A binder for this target has to satisfy two kinds of chemistry at once. The target is a DUF86 domain-containing protein from Planctomycetota, and the site is formed mostly by its helices, with a short loop at one edge. At its centre are greasy and aromatic side chains, and around them sit many positive charges, a few polar groups and one acid. Oily binder residues can cover the centre, but the rim calls for partners of the right charge and polarity.

Target sequence: MNPEDQIRLRHMLDAAMEIQQYAQSSIRQDLNRDKKLVHSLVRLLEIIGKAASQTSKQLRDNVPSIPWPVLIGMRNRLIHAYFSINLDVVWSTSTEDIPPLIEELSKLFNKHYENNQ

The binder is a minibinder of 93 residues, with three helices that contribute to the interface and loops that add further contacts.

Starting binder sequence: ELRLVANVSEEDRREHERLHRRIDRAIEAMGAPTPEQERDMDELEELGRELERGGDRRVIERHLRVSRRTAERSEAAAAHFEQSRALERAEAR

The two are predicted to dock like this:
């Protein structure tokens, strides 16, 4: 795994873990009144999408368990959210899609670390 | 539903949705955004943060202008990409 891909994967994992922390301390109804929480979640999801788009094709082809096209397209779909946001989608993405992503990204770092020892 | 930006007209919201669906389709066709699309999206994100801080009508209009430019450039890139693939298929026969 080249150094640039490692940086992108680290950014994705860090953002995903922060989303998970927000989601674990919140309920769906919190999004209705807490603009700061919504802005934080949207920004973190945008970070994931941007980092995913910057990964090499070689990495993406070698890790098909990560839904790269969905992640890469997510940034654009979230940019328009500032005009009208679908809170159910923000919540479901944060609570249902992010935990499996954390698991897959964590496996990549554990596997990489083991191979370099 | 929560609106992150006050005073966006329904017409502006619908135009914005149409523009972003056009951009999304172009990215899907190419599999990833081009570097130019990445820079355009960086600008849109910055404008979005400005809107969060209480952007006025001028920021909304600028966001729409950049979105239109991005959609047009994205579609041109996707068309060029599709033409290149069609040429490759014809040459392979």
């Amino acid at each position: 795994m080249n150094p640039e891909d490692q940086i992108r994967l680290r950014h994705m994992l860090d953002a995903a873990m922060e989303i998970q922390q927000y989601a674990q301390s919140s309920i769906r109804q919190d999004l209705n009144r807490d603009k700061k929480l919504v802005h934080s979640l949207v920004r973190l999801l945008e970070i994931i999408g941007k980092a995913a788009s910057q990964t090499s094709k070689q990495l993406r082809d070698n890790v098909p368990s990560i839904p790269w096209p969905v992640l890469i397209g997510m940034r654009n779909r979230l940019i328009h959210a500032y005009f009208s946001i679908n809170l159910d989608v923000v919540w479901s993405t944060s609570t249902e899609d992010i935990p499996p992503l954390i698991e897959e990204l964590s496996k990549l770092f554990n596997k990489h670390y083991e191979n370099n020892q | 539903e929560l609106r992150l930006v006050a005073n966006v007209s329904e017409e502006d919201r619908r135009e914005h949705e149409r523009l972003h669906r056009r951009i999304d389709r172009a990215i899907e066709a190419m599999g990833a955004p081009t570097p130019e699309q990445e820079r355009d999206m960086d600008e849109l994100e910055e404008l979005g943060r400005e809107l969060e801080r209480g952007g006025d009508r001028r920021v909304i209009e600028r966001h729409l202008r950049v979105s239109r430019r991005t959609a047009e450039r994205s579609e041109a890139a996707a068309a060029h990409f599709e033409q290149s693939r069609a040429l490759e298929r014809a040459e392979a026969r």

In the target, I72, I79, Y82, F83 and L87 supply much of the greasy surface, while K35, R43, K50, R75 and R77 carry positive charge and E46 is the acid. The starting binder met the basic residues with its own acids: D24 paired with the target's R77, E38 and E45 with R75, and D42 with both K50 and R75. Its L51, I60, H63 and L64 lay against the target's F83. All the structures and rankings described here were computed, and no experiment stands behind them. Each variant was compared with the best design so far, which changed only when a variant was predicted to surpass it.

The first variant changed helix 1 and helix 3 together. Our model suggests that H16->N/H63->F greatly enhances recognition of the target. H16 had touched the target's H80 and F83; N16 kept both contacts and added hydrogen bonds to the backbone and side chain of H80. H63 had touched only F83, whereas F63 also reached I79. A small polar amide beside H80 and an aromatic ring in the greasy patch both plausibly suit their surroundings, but the variant does not separate their shares. Both mutations were carried forward.

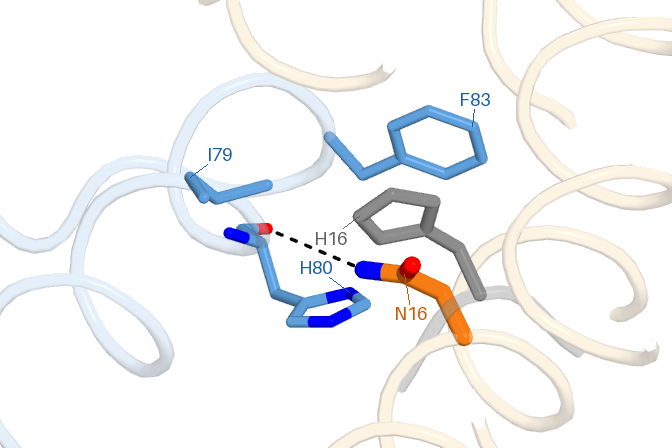
H16->N on the binder, with the old side chain in gray, the new one in orange and the target's I79, H80 and F83 in blue. These views use one predicted model apiece and draw its polar contacts as dashes; the text goes by what most predictions agree on, which may be fewer bonds.

Next came a second change at position 16, joined by one in helix 2. Tried N16->F/G48->A; binding to the target drops sharply, per model. N16 had bonded to the target's H80 and touched F83, while F16 touched only F83. A48 gained a contact with the target's Y82 that G48 had scarcely made. The likeliest reason is that a phenylalanine side chain cannot hydrogen-bond as the amide did, although this pair alone cannot prove it. The best design so far kept N16 and G48.

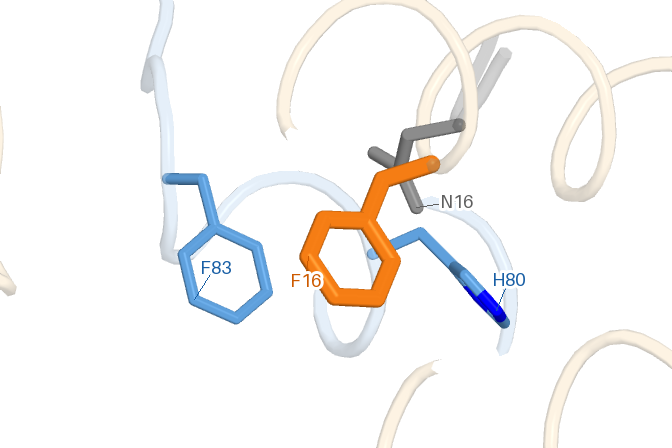
N16->F on the binder, beside the target's H80 and F83.

Attention then moved to the loop before helix 2 and to helix 2 itself. The interface with the target after G31->E/E38->R is plausibly less stable. E38 had hydrogen-bonded to the target's S53; R38 came only loosely near S53, Q54 and R75. E31 made no firm contact, much like G31 before it. Placing a positive arginine near the target's positive R75 probably did not help, but the two mutations were not tested apart. Neither was kept.

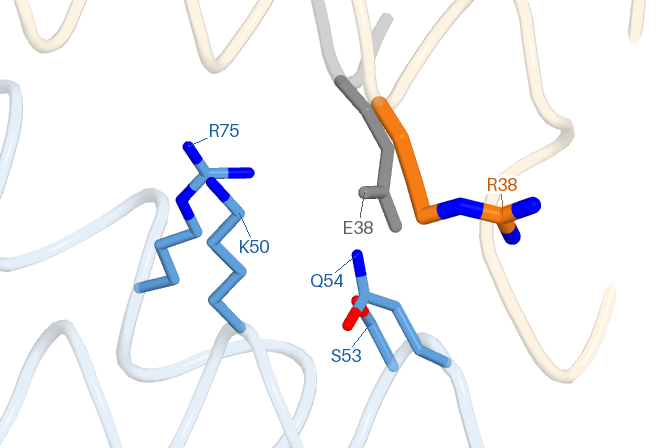
E38->R on the binder, near the target's K50, S53, Q54 and R75.

A single mutation in helix 3 then asked whether the ring at position 63 could carry a hydroxyl. Our model suggests that F63->Y hinders recognition of the target. Y63 still touched the target's I79 and F83, and its side chain even gained a hydrogen bond to the backbone of I79. The extra bond evidently did not pay for itself in the prediction, perhaps because a polar hydroxyl is less at home in such a greasy patch. F63 stayed in the best design so far.

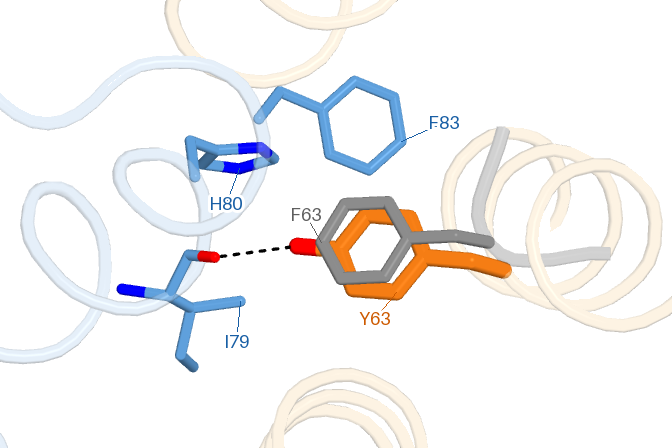
F63->Y on the binder, against the target's I79, H80 and F83.

Phenylalanine returned to position 16 in helix 1, this time on its own. Tried N16->F; binding to the target falls steeply, per model. The hydrogen bonds to the target's H80 disappeared, and only the contact with F83 remained. Small gains by E1, L2 and V5 elsewhere did not make up for this. Because nothing else was mutated, the loss can be assigned to position 16, and the missing polar contact with H80 is the plausible cause. N16 was retained.

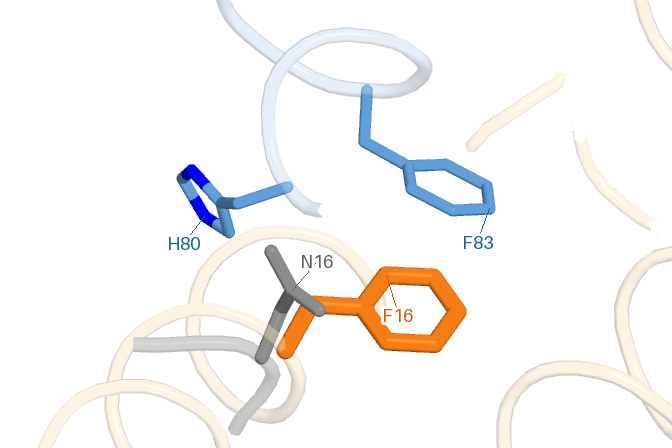
N16->F as a single mutation on the binder, with the target's H80 and F83.

The next variant reversed a charge in helix 2 and filled in a nearby glycine. The interface with the target after E45->R/G48->A is plausibly about as stable as before. E45 had formed a salt bridge with the target's R75, but sat close to the like-charged E46. R45 paired with E46 instead, and now lay near the like-charged R43. It also touched the target's Y82, as did A48. One favorable charge pair thus replaced another, which may explain the even result. The best design so far was left unchanged.

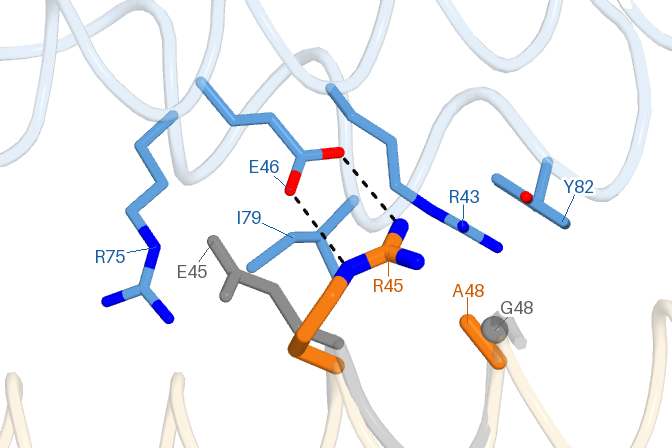
E45->R/G48->A on the binder, around the target's R43, E46, R75, I79 and Y82.

Two mutations followed, one in the loop and one in helix 2. Our model suggests that G31->A/M41->I hinders recognition of the target. M41 had touched the target's R75, N76 and I79, whereas I41 kept only R75. A31 did little more than G31 had, staying at the fringe of the site. The shorter isoleucine probably covers less of this surface than the long, flexible methionine, though the pairing leaves some doubt. M41 and G31 were kept.

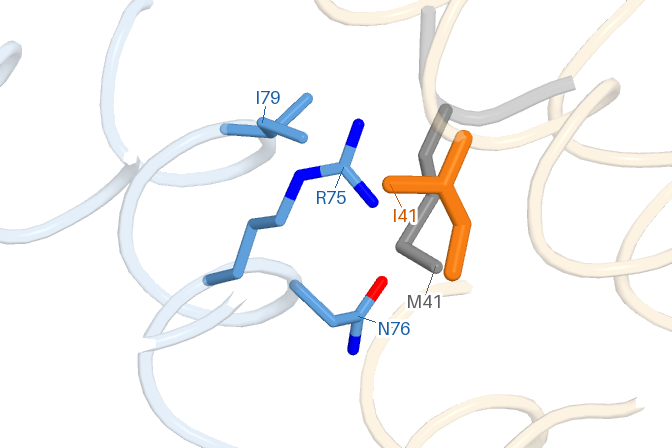
M41->I on the binder, with the target's R75, N76 and I79.

A charge reversal in helix 3 tested a position away from the interface. Tried R57->E; binding to the target holds about steady, per model. Neither R57 nor E57 made a steady contact with the target, so a change of charge here had little to act on directly. R57 remained in the best design so far.

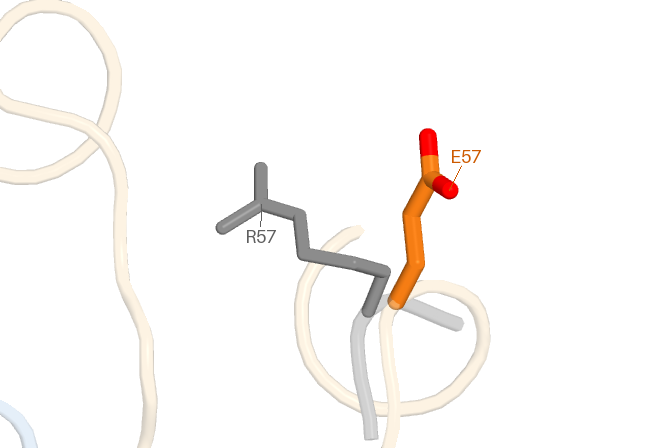
R57->E on the binder, where no target residue is close enough to be drawn.

The next pair combined a contact position in the loop with a position in helix 3 that faced no target residue. The interface with the target after P33->L/R62->E is plausibly more stable. P33 had touched the target's S53; L33 touched both S53 and I72. Binder residue I27 also gained contacts with I72 and G73, although some hydrogen bonds elsewhere were lost. A larger greasy side chain beside I72 is a reasonable explanation, but E62 was never tested alone, so its share is unknown. Both mutations were carried forward.

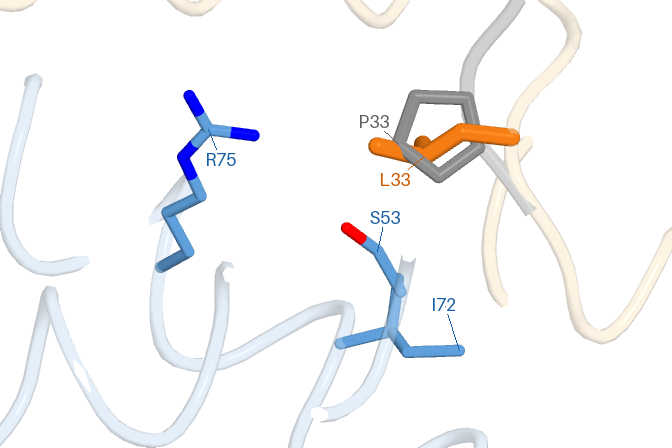
P33->L on the binder, near the target's S53, I72 and R75.

Helix 3 was then given a negative charge at its greasy face. Our model suggests that L64->E hinders recognition of the target. L64 had rested against the target's F83, while E64 made no steady contact at all. A charged side chain is poorly matched to an aromatic, nonpolar neighbor, which probably accounts for the decline. L64 was retained.

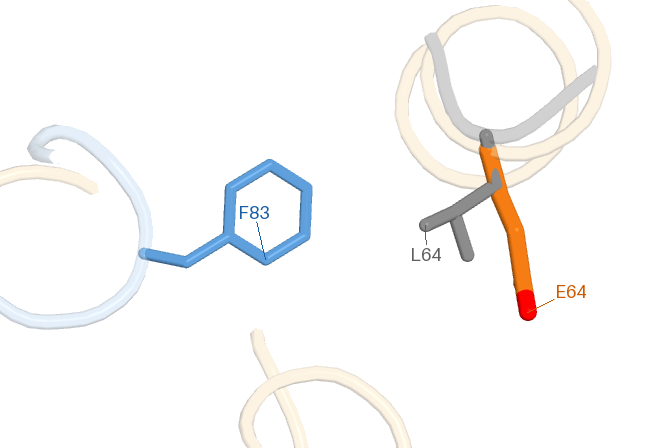
L64->E on the binder, beside the target's F83.

A loop residue and position 16 changed together in the following variant. Tried L4->M/N16->L; binding to the target drops, per model. M4 kept the contacts L4 had made with the target's H39, Y82 and I85. L16 still touched H80 and F83, but the hydrogen bond from N16 to the backbone of H80 was gone. That loss is the more visible change, and it suggests that greasy contact alone is not enough at position 16. Neither mutation was adopted.

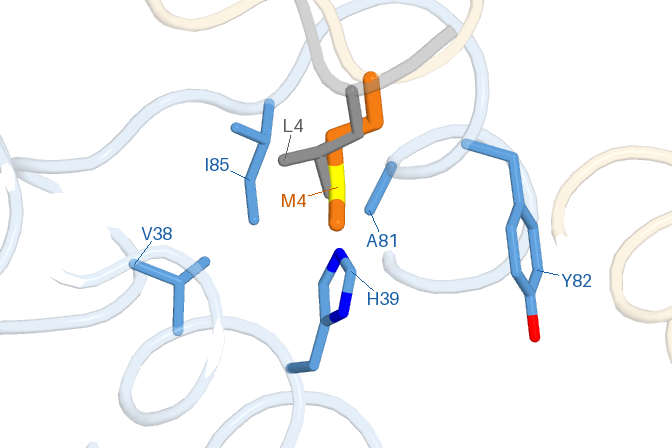
L4->M on the binder, among the target's V38, H39, A81, Y82 and I85.

In the middle of helix 1, a histidine gave way to lysine. The interface with the target after H20->K is plausibly more stable. K20 made the same recorded contacts as H20: a hydrogen bond from its backbone to the target's N76, and touches on R77 and H80. The only listed difference was a lost contact between the binder's R13 and the target's S84. The contacts therefore do not explain the gain. K20 became part of the best design so far.

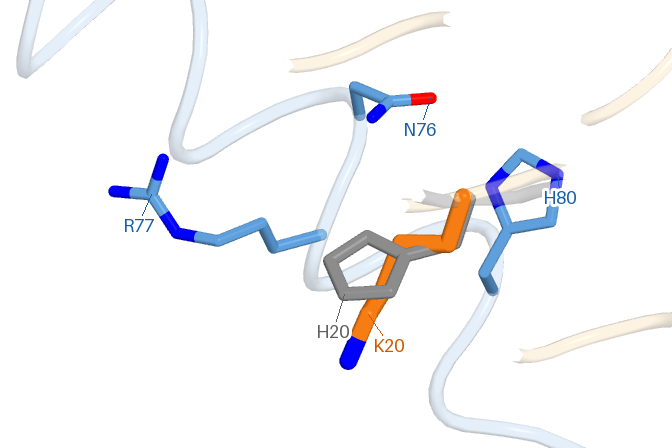
H20->K on the binder, with the target's N76, R77 and H80.

A subtle trim in helix 3 came next. Our model suggests that I60->V does not noticeably affect recognition of the target. Both I60 and V60 touched the target's F83. Since the two side chains are similarly greasy and differ little in size, a near-even result is understandable. I60 stayed in place.

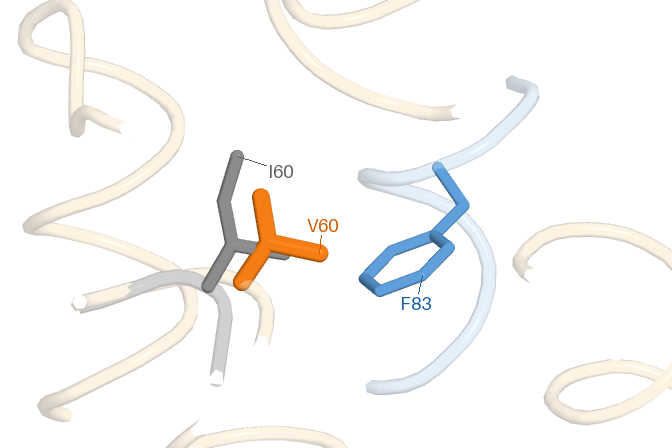
I60->V on the binder, against the target's F83.

Position 64 in helix 3 was revisited with a small, uncharged residue. Tried L64->A; binding to the target stays about level, per model. A64 lost the contact with the target's F83, and I60 lost its own contact there too. The prediction nonetheless tolerated this, so the earlier trouble with E64 probably owed more to its charge than to the missing leucine contact. L64 was kept.

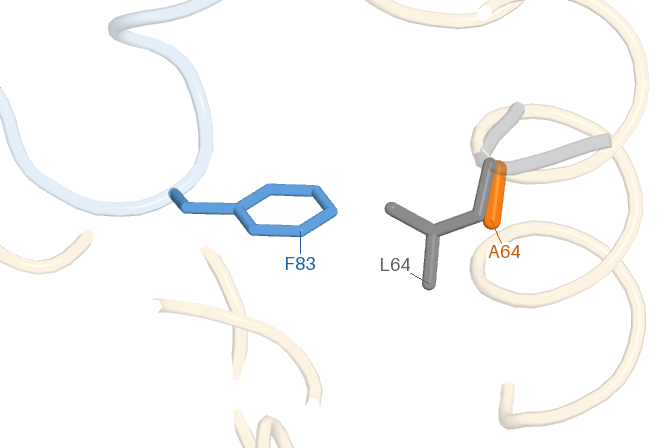
L64->A on the binder, beside the target's F83.

The next variant added greasy bulk at the binder's first residue and in helix 2. The interface with the target after E1->L/D42->W is plausibly far less stable. L1 gained contacts with the target's I85 and N86. D42, however, had formed salt bridges with K50 and R75, and W42 merely touched K50. Swapping an acid for an uncharged ring beside two basic residues is the probable cost, although the two mutations were not separated. E1 and D42 were retained.

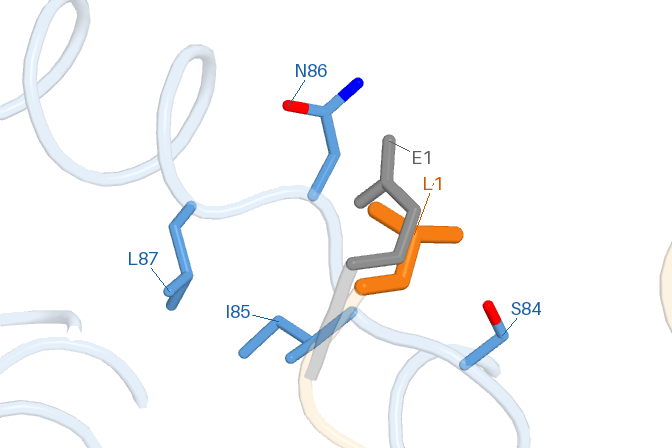
E1->L on the binder, near the target's S84, I85, N86 and L87.

A tyrosine in the loop was then paired with a methionine in helix 2. Our model suggests that L33->Y/E52->M hinders recognition of the target. Y33 kept the contacts with the target's S53 and I72, added R75, and gained a hydrogen bond to the backbone of I72. M52 still touched H39 and Y82 but lost the hydrogen bond E52 had made to H39. That lost polar partner may matter, but the blame cannot be divided with confidence. L33 and E52 stayed.

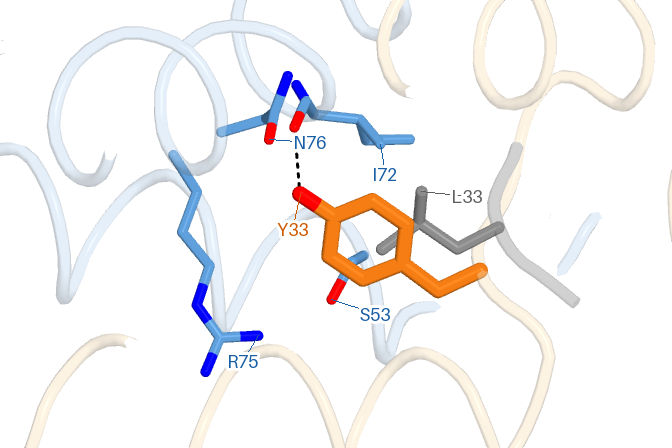
L33->Y on the binder, around the target's S53, I72, R75 and N76.

Another pair changed helix 1 and helix 2. Tried N16->G/E52->Q; binding to the target drops, per model. Q52 preserved the hydrogen bond to the target's H39 and the contacts with H39 and Y82. G16, having no side chain to offer, lost the bond to the backbone of H80 and came only marginally near H80 and F83. Position 16 is thus the likelier source of the decline, though E52->Q was not tested alone. The best design so far was unchanged.

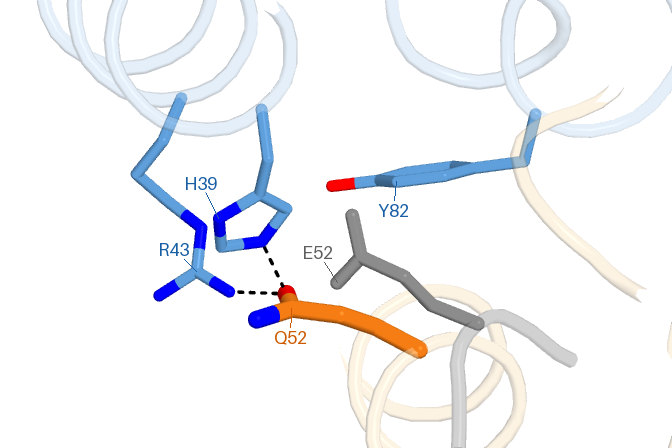
E52->Q on the binder, with the target's H39, R43 and Y82.

The best design overall was therefore the one that had accumulated H16->N, H63->F, P33->L, R62->E and H20->K. It was predicted to be far better than the starting binder.

Final binder sequence: ELRLVANVSEEDRRENERLKRRIDRAIEAMGALTPEQERDMDELEELGRELERGGDRRVIEEFLRVSRRTAERSEAAAAHFEQSRALERAEAR

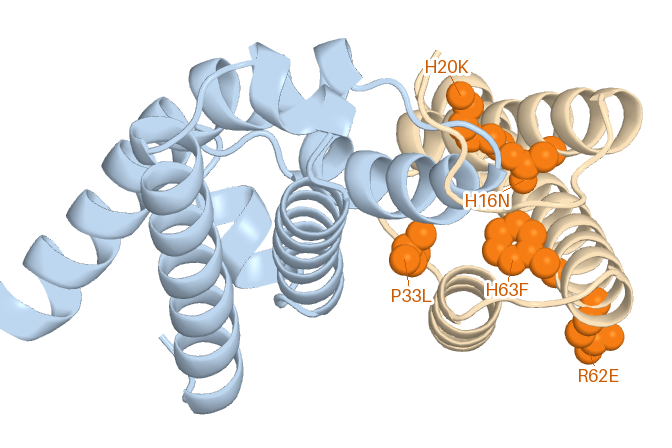
The whole final complex, with the target in pale blue, the binder in pale orange and the side chains that differ from the start as orange spheres.

Taken together, the predictions favor a binder that covers the target's greasy centre while answering its polar and charged rim. The clearest lesson is at position 16, which wants a side chain able to hydrogen-bond near the target's H80. Asparagine served there, phenylalanine alone was strongly disfavored, and leucine and glycine both appeared in weaker variants. Position 63 favors a plain aromatic ring against I79 and F83, without tyrosine's hydroxyl. Nearby, position 60 accepts isoleucine or valine, and position 64 tolerates alanine but not glutamate.

Around the basic residues, the predictions favor keeping acids at positions 38 and 42, facing the target's S53, K50 and R75, though both were tested only in pairs. Position 45 seems more flexible, since an arginine there could pair with E46 instead. Methionine at 41, leucine at 33 and glutamate at 52 are sensible choices with the same caveat. Lysine at 20 was favored for reasons the contacts do not reveal. What to avoid is a greasy residue where a hydrogen bond is needed, a negative charge against F83, and the loss of an acid that faces the target's positive charges.